# Side-chain swaps in a nanobody for a Solitalea DUF306 protein

The target is a DUF306 domain-containing protein from Solitalea.

Target sequence: MKSKILFTAFLISIVWSGCNTVKTSGLITPENISALVGHRWNLSQLISNGNVIDIGKENIPFMEFTKENKVSGSLGCNNITGGYKFEEGKLKLSPMATTQKICPDMKVEDAFSKALGETTDFKMNEGKLQLFKGKDLLASFSK

Starting nanobody (numbered sequentially, not by an antibody scheme): EVQLVESGGGLVQAGGSLRLSCVASGIDFSSSKMAWYRQPPGNERDWVATIHYNVLGYADSVKGRFTVSRDNAKNTLYLQMNSLEPEDTATYYCWDATNDIWGQGTLVTVSS

Predicted structure:
Amino acid sequence: MKSKILFTAFLISIVWSGCNTVKTSGLITPENISALVGHRWNLSQLISNGNVIDIGKENIPFMEFTKENKVSGSLGCNNITGGYKFEEGKLKLSPMATTQKICPDMKVEDAFSKALGETTDFKMNEGKLQLFKGKDLLASFSK
Amino acid sequence: EVQLVESGGGLVQAGGSLRLSCVASGIDFSSSKMAWYRQPPGNERDWVATIHYNVLGYADSVKGRFTVSRDNAKNTLYLQMNSLEPEDTATYYCWDATNDIWGQGTLVTVSS
């Protein structure tokens, strides 16, 4: 009557192994930049120090990219502007200029600033813009 | 335990340049939101510049003339001040906004 459940469940784990296939395509390159530019990319997920940050429903952070190698957006409280370029085939942000407002809650803005500073890779996956530090997801954006 | 020490102030003629330094100890410098403020004689302390990772901010009065930067290996915040004007005369302070710690300040005097 006991313990029937239990050891055959590892078959489910094997199915999940197939989902771990790493795709090497998805990096944003000069050849696929058109998928990035001309859209407002709204922050939909933000991870800081291994924790999911509550973005809230108002003042949603976002980024916009132009064909003229410019980036603009909002960190939640303050607006940002800057540029982007490609180095060794990878998208890199220039230092970003910010306005200087003080808002009651700066937590989302500070976590997003950290994510921007720590990003090593920009990827496009399933129509989402994603920021990575190596293999670790830092932020995800949707149109 | 946390300490910020500014240096590099002095007397300079209008049109000149100075570089201020702020050496931090006892903090996780690379993750800290750092700023420069200045207090003109007889006036309130005014924001000058902020740096947090690669996100920078400047007061309108210093844009294009001042550059904030940091060297994380040396735990040092910098303010490069070019094209100085007499109105830039002030005591300059570094501020660790993350830990809410101020330095002692360094005096900059710009003569006409």

All structures and binding effects here are computational predictions, not experimental measurements.

## Trial 1: phenylalanine in place of His52, leucine in place of Val55

Carrying these two CDR2 swaps, the binder is predicted to bind better than its parent, the starting design. His52 rests against the target's Asp110, and phenylalanine extends that contact to Ser113 on the same helix. Leucine keeps valine's contacts with target Thr98 and Ser113 and also reaches Met96. Larger nonpolar side chains may fill the space between helix and strand more fully, though neither swap can be credited alone. Both carry forward.

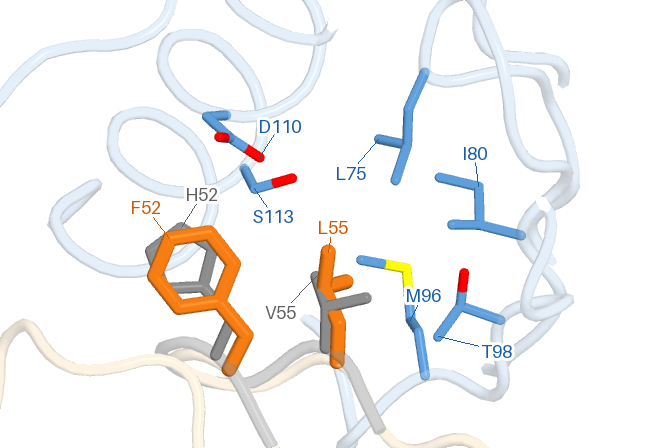
Phe52 and Leu55 near target Met96, Thr98, Asp110 and Ser113, with old side chains gray, new ones orange and target residues blue. These views use one predicted model apiece and draw its polar contacts as dashes; the text follows the consensus of the predictions, so the two can differ.

## Trial 2: glycine in place of Phe52

Here's what glycine at this position does to the binder: it sharply lowers predicted affinity. The ring that lies against target Asp110 and Ser113 is gone, and the complex can no longer be modelled reliably. Lost packing is a likely cause, and a looser CDR2 may add to it. Phe52 stays.

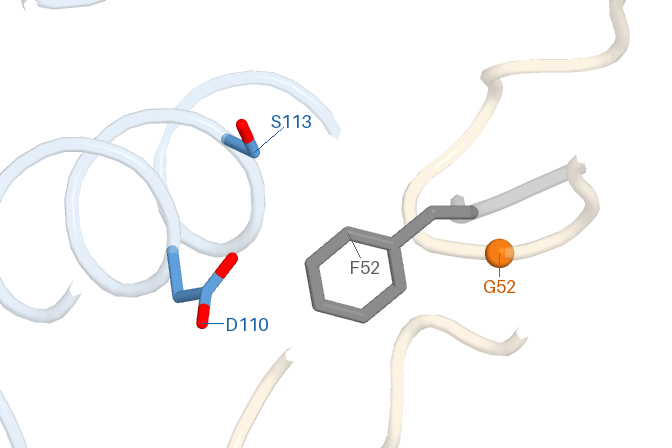
Glycine in place of Phe52, with target Asp110 and Ser113.

## Trial 3: histidine in place of Leu56, lysine in place of Gly57

Against the target, this doubly swapped form is predicted to perform far worse than the parent. In the parent's CDR2, Leu56 leans on target Pro95 and makes backbone-to-backbone hydrogen bonds with Met96 and Thr98, while Gly57 only grazes Thr98. The variant has no dependable binding geometry, so its contacts cannot be read. Either swap might disturb the close backbone pairing, and both are dropped.

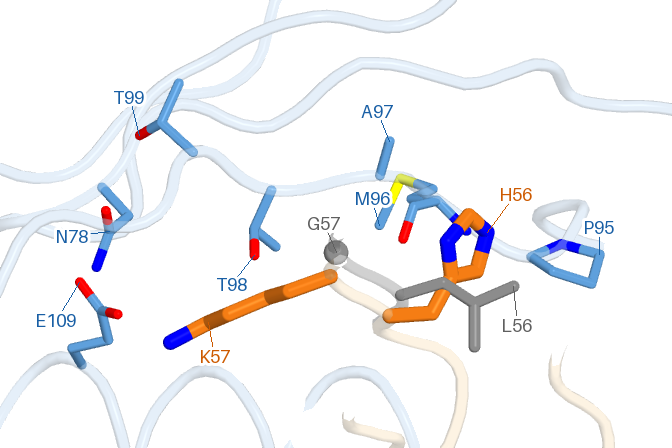
Histidine in place of Leu56 and lysine in place of Gly57, beside the target stretch from Pro95 to Thr99.

## Trial 4: isoleucine in place of Asn54

The predicted effect of this CDR2 swap on binding is positive. Asn54 offers only a backbone hydrogen bond to target Met96. Isoleucine keeps that bond and nestles against Leu93 and Met96 on the strands and Leu116 and Gly117 on the helix. This patch is nonpolar, so a branched hydrocarbon probably suits it better than an amide, which needs polar partners when buried. Ile54 joins the parent.

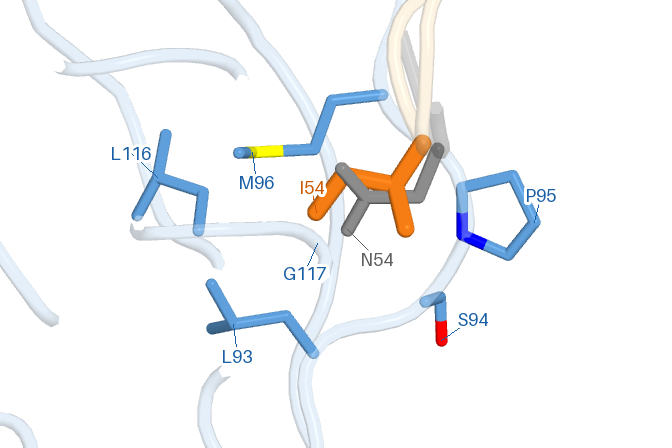
Isoleucine in place of Asn54, among target Leu93, Met96, Leu116 and Gly117.

## Trial 5: phenylalanine in place of Thr98

Carrying phenylalanine at this CDR3 position, the binder is expected to bind better than the parent. The binder's Thr98 makes no lasting contact with the target, whereas the longer phenylalanine reaches target Asp110. That aspartate already meets the binder's Phe52 and forms a salt bridge with its Lys33. The new ring may help by burying more surface and shielding the ion pair from water. Phe98 carries forward.

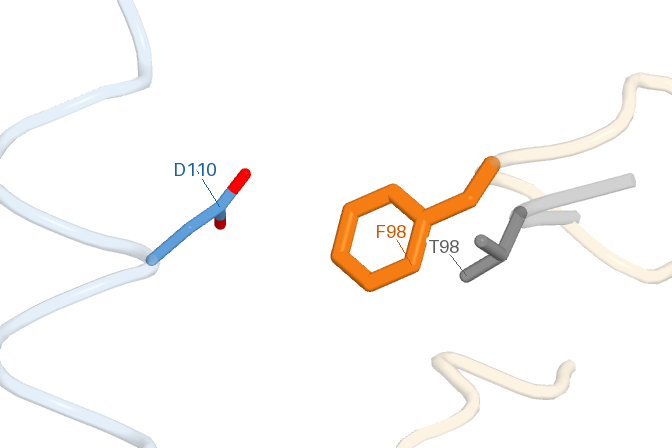
Phenylalanine in place of the binder's Thr98, next to target Asp110.

## Trial 6: alanine in place of Ser32, leucine in place of Met34

Here's what this CDR1 pair does to the binder: it leaves predicted affinity about where it was. The two positions flank the binder's Lys33, but neither engages the target steadily before or after, which probably explains the indifference. The parent is retained.

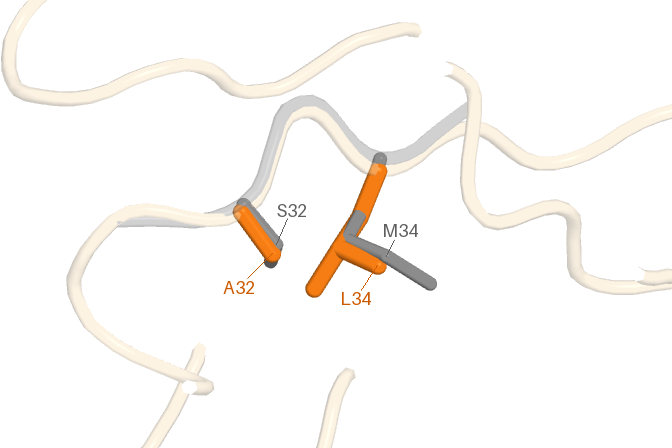
Alanine in place of Ser32 and leucine in place of Met34, with no target residue close enough to draw.

## Trial 7: threonine in place of Asn99

Against the target, the threonine form is modelled as on a par with the parent. Although this CDR3 position adjoins the binder's Phe98, neither small polar side chain finds a stable partner on the target. Asn99 stays.

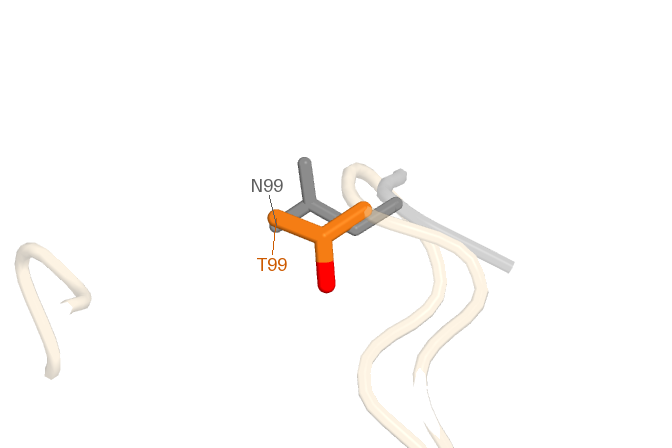
Threonine in place of Asn99, with no target residue near enough to show.

## Trial 8: leucine in place of Met34

The computed effect of this CDR1 swap alone is essentially neutral. Neither residue holds a contact with the target. Position 34 typically faces a nanobody's core, where one medium-sized hydrophobic residue can plausibly stand in for another. The result also argues against the two swaps of trial 6 having cancelled each other. Met34 is kept.

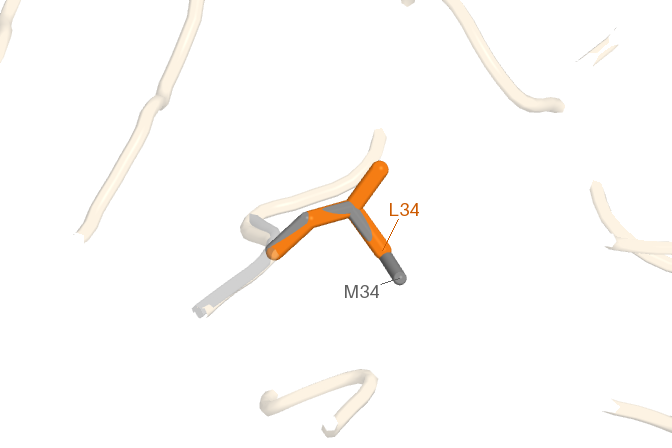
Leucine in place of Met34, with no target residue within drawing range.

## Trial 9: glycine in place of Tyr53

Carrying glycine at this CDR2 position, the binder is predicted to bind far worse than the parent. Tyr53 lies over Lys114 and Gly117 of the target helix, where a glycine leaves room for a flat ring to approach closely. Without the ring, the position merely brushes Gly117. The binder's Phe52 picks up a contact with Lys114, but that apparently cannot replace the lost cover. Tyr53 stays.

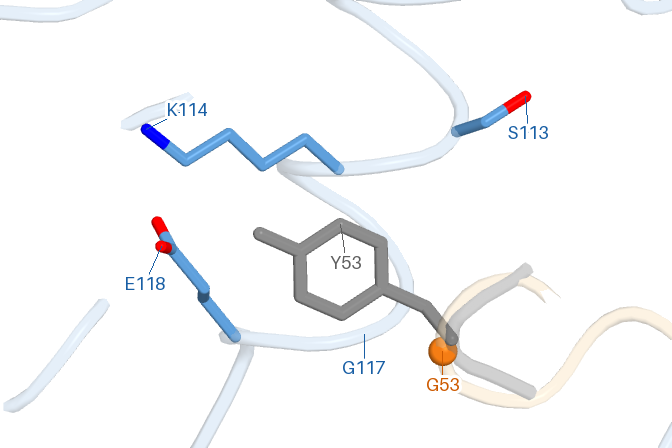
Glycine in place of Tyr53, opposite target Ser113, Lys114, Gly117 and Glu118.

## Trial 10: valine in place of Gly57

Here's what valine does at this CDR2 position: it greatly reduces predicted affinity. Glycine's faint contact with target Thr98 gives way to packing against Gln100, which does not in itself explain the loss. The site may need glycine's small size or backbone freedom. That would also fit trial 3, although the lysine there is never tested alone. Gly57 is kept.

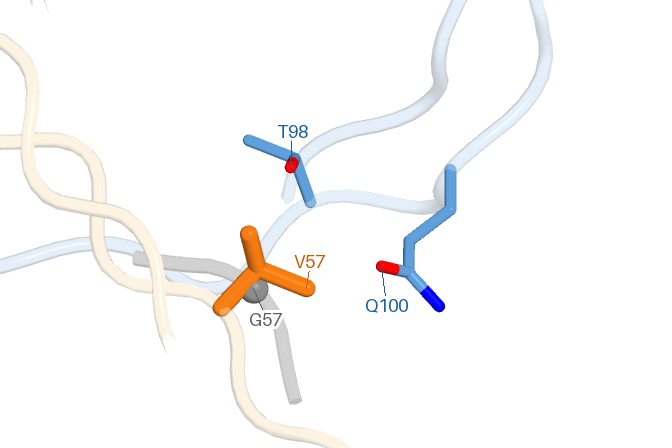
Valine in place of Gly57, near target Thr98 and Gln100.

## Trial 11: valine in place of Leu55

Against the target, the form with valine restored in CDR2 is predicted to perform about as well as the parent. In the current parent, Leu55 touches target Leu75, Thr98 and Ser113, and valine does the same. The binder's Tyr53 also gains packing and a hydrogen bond with target Glu118, without a net benefit. This hints that Phe52 drove the gain in trial 1, though the binder has changed since then. Leu55 stays.

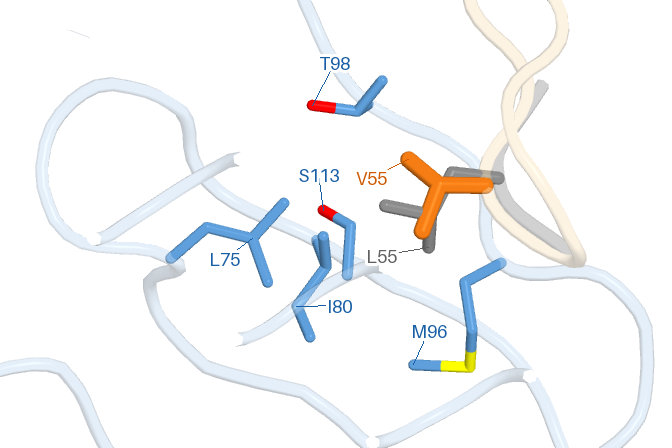
Valine in place of Leu55, with target Leu75, Ile80, Met96, Thr98 and Ser113.

## Trial 12: threonine in place of Leu56

The effect of this CDR2 swap on modelled binding is negative. Threonine preserves the backbone pairing with target Met96 and Thr98 and adds another backbone hydrogen bond to Thr98, but it loses leucine's contact with Pro95. Covering the nonpolar proline ring seems to be worth more than the extra bond. Leu56 remains.

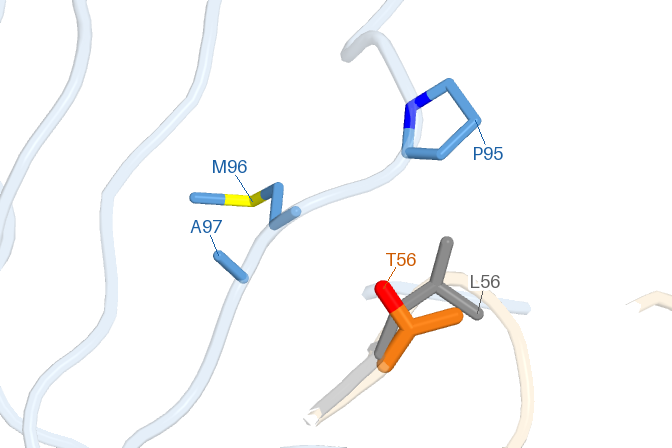
Threonine in place of Leu56, beside target Pro95, Met96 and Ala97.

## Trial 13: phenylalanine in place of Leu56

Carrying phenylalanine at the same position, the binder is expected to bind much like the parent. The ring keeps the contact with target Pro95 and spreads onto Met96 and Ala97. The backbone pairing holds, with an added hydrogen bond to Thr98 as in the threonine form. Together, these trials suggest that a nonpolar side chain reaching Pro95 is what counts, and further bulk adds little. Leu56 is kept.

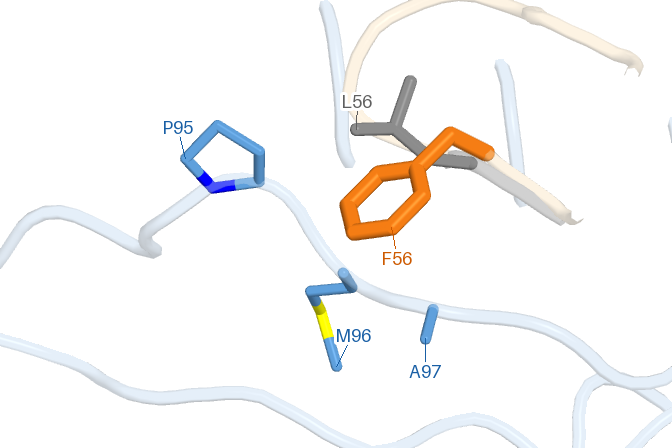
Phenylalanine in place of Leu56, beside target Pro95, Met96 and Ala97.

## Trial 14: tyrosine in place of Phe52

Here's what tyrosine does at this CDR2 position: it keeps predicted affinity roughly unchanged. The ring still sits against target Asp110 and Ser113, and the residue now hydrogen-bonds to the Asp110 backbone. That bond may only repay the cost of taking a hydroxyl out of water, leaving the shared ring as the useful feature. Phe52 stays.

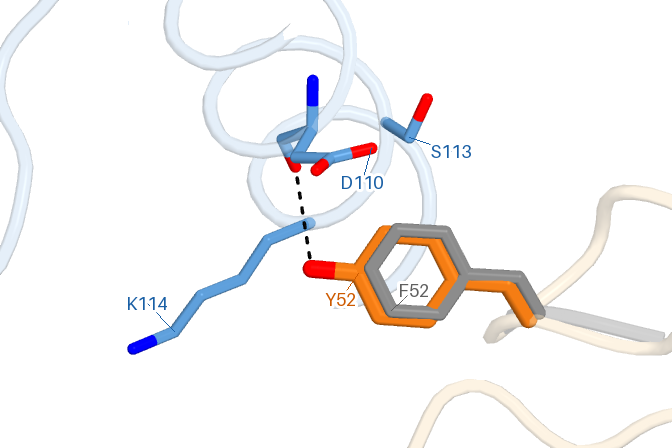
Tyrosine in place of Phe52, with target Asp110, Ser113 and Lys114.

## Trial 15: glycine in place of Ser31

Against the target, this CDR1 variant is computed to be level with the parent. Neither serine nor glycine makes a persistent target contact. Unlike the glycine swaps at 52 and 53, this one removes no interface packing, which probably explains why it is tolerated. Ser31 is retained.

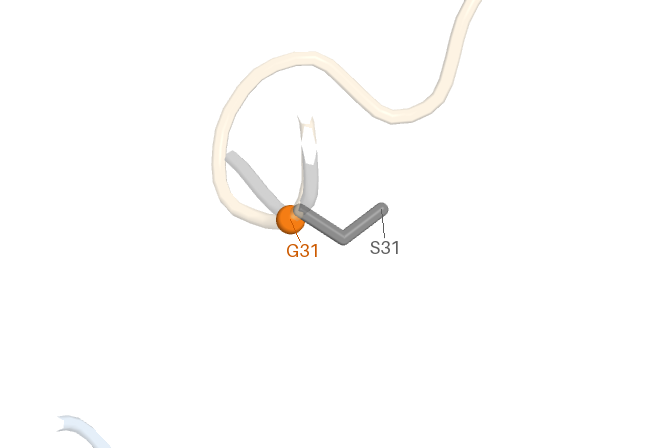
Glycine in place of Ser31, with no target residue close enough to appear.

## Trial 16: phenylalanine in place of Leu55

The predicted effect of this CDR2 swap on binding is about neutral. Phenylalanine keeps leucine's contacts with target Leu75, Thr98 and Ser113 and adds Ile80, Met96 and Leu116, while the binder's Tyr53 gains packing and a hydrogen bond with Glu118. However, the binder's Ile54 loses target Leu116, and its Leu56 loses Pro95. The larger ring appears to gain contacts at its neighbours' expense. Leu55 stays.

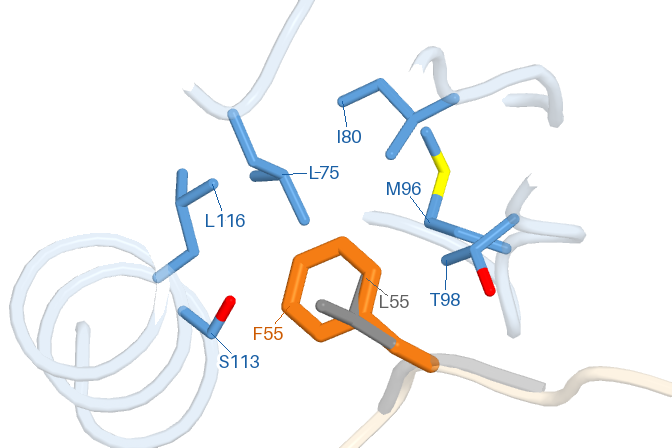
Phenylalanine in place of Leu55, among target Leu75, Ile80, Met96, Thr98, Ser113 and Leu116.

## The resulting design

The best design overall comes from trial 5 and carries Phe52, Ile54, Leu55 and Phe98. It is predicted to bind far better than the starting nanobody, with a confidently modelled interface.

Final sequence: EVQLVESGGGLVQAGGSLRLSCVASGIDFSSSKMAWYRQPPGNERDWVATIFYILLGYADSVKGRFTVSRDNAKNTLYLQMNSLEPEDTATYYCWDAFNDIWGQGTLVTVSS

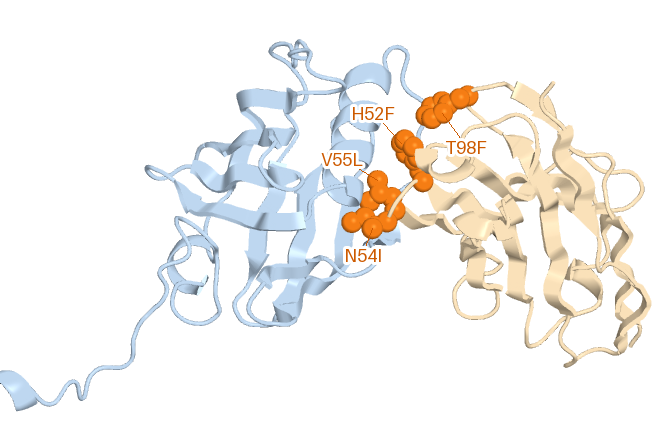
The whole final complex, target pale blue and binder pale orange, with side chains that differ from the start as orange spheres.

## What this target wants from a binder

The predictions favor an interface carried by CDR2, with the backbone at binder positions 54 and 56 paired to the target strand at Met96 and Thr98. Position 54 does best with nonpolar isoleucine in the patch formed by target Leu93, Met96, Leu116 and Gly117. Position 56 suits leucine or phenylalanine over target Pro95, and position 55 accepts valine, leucine or phenylalanine about equally.

Along the target helix, the models favor aromatic rings: phenylalanine or tyrosine at binder position 52 against Asp110 and Ser113, tyrosine at 53 over Lys114 and Gly117, and phenylalanine at 98 beside Asp110. The binder's Lys33 forms a salt bridge with Asp110, and its framework Trp47 and CDR2 Thr50 meet target Gln100 through packing and a hydrogen bond, respectively. These residues are never varied, so their importance is untested.

The predictions argue against stripping the ring from binder position 52 or 53, putting a short polar residue at 56, or giving up Gly57. The modest swaps tried at 31, 32, 34 and 99 make no steady target contact and offer no predicted gain. Extra hydrogen bonds or bulk at positions that already fit bring little, and the modelled improvements come with nonpolar side chains reaching more of the target while the backbone pairing stays intact.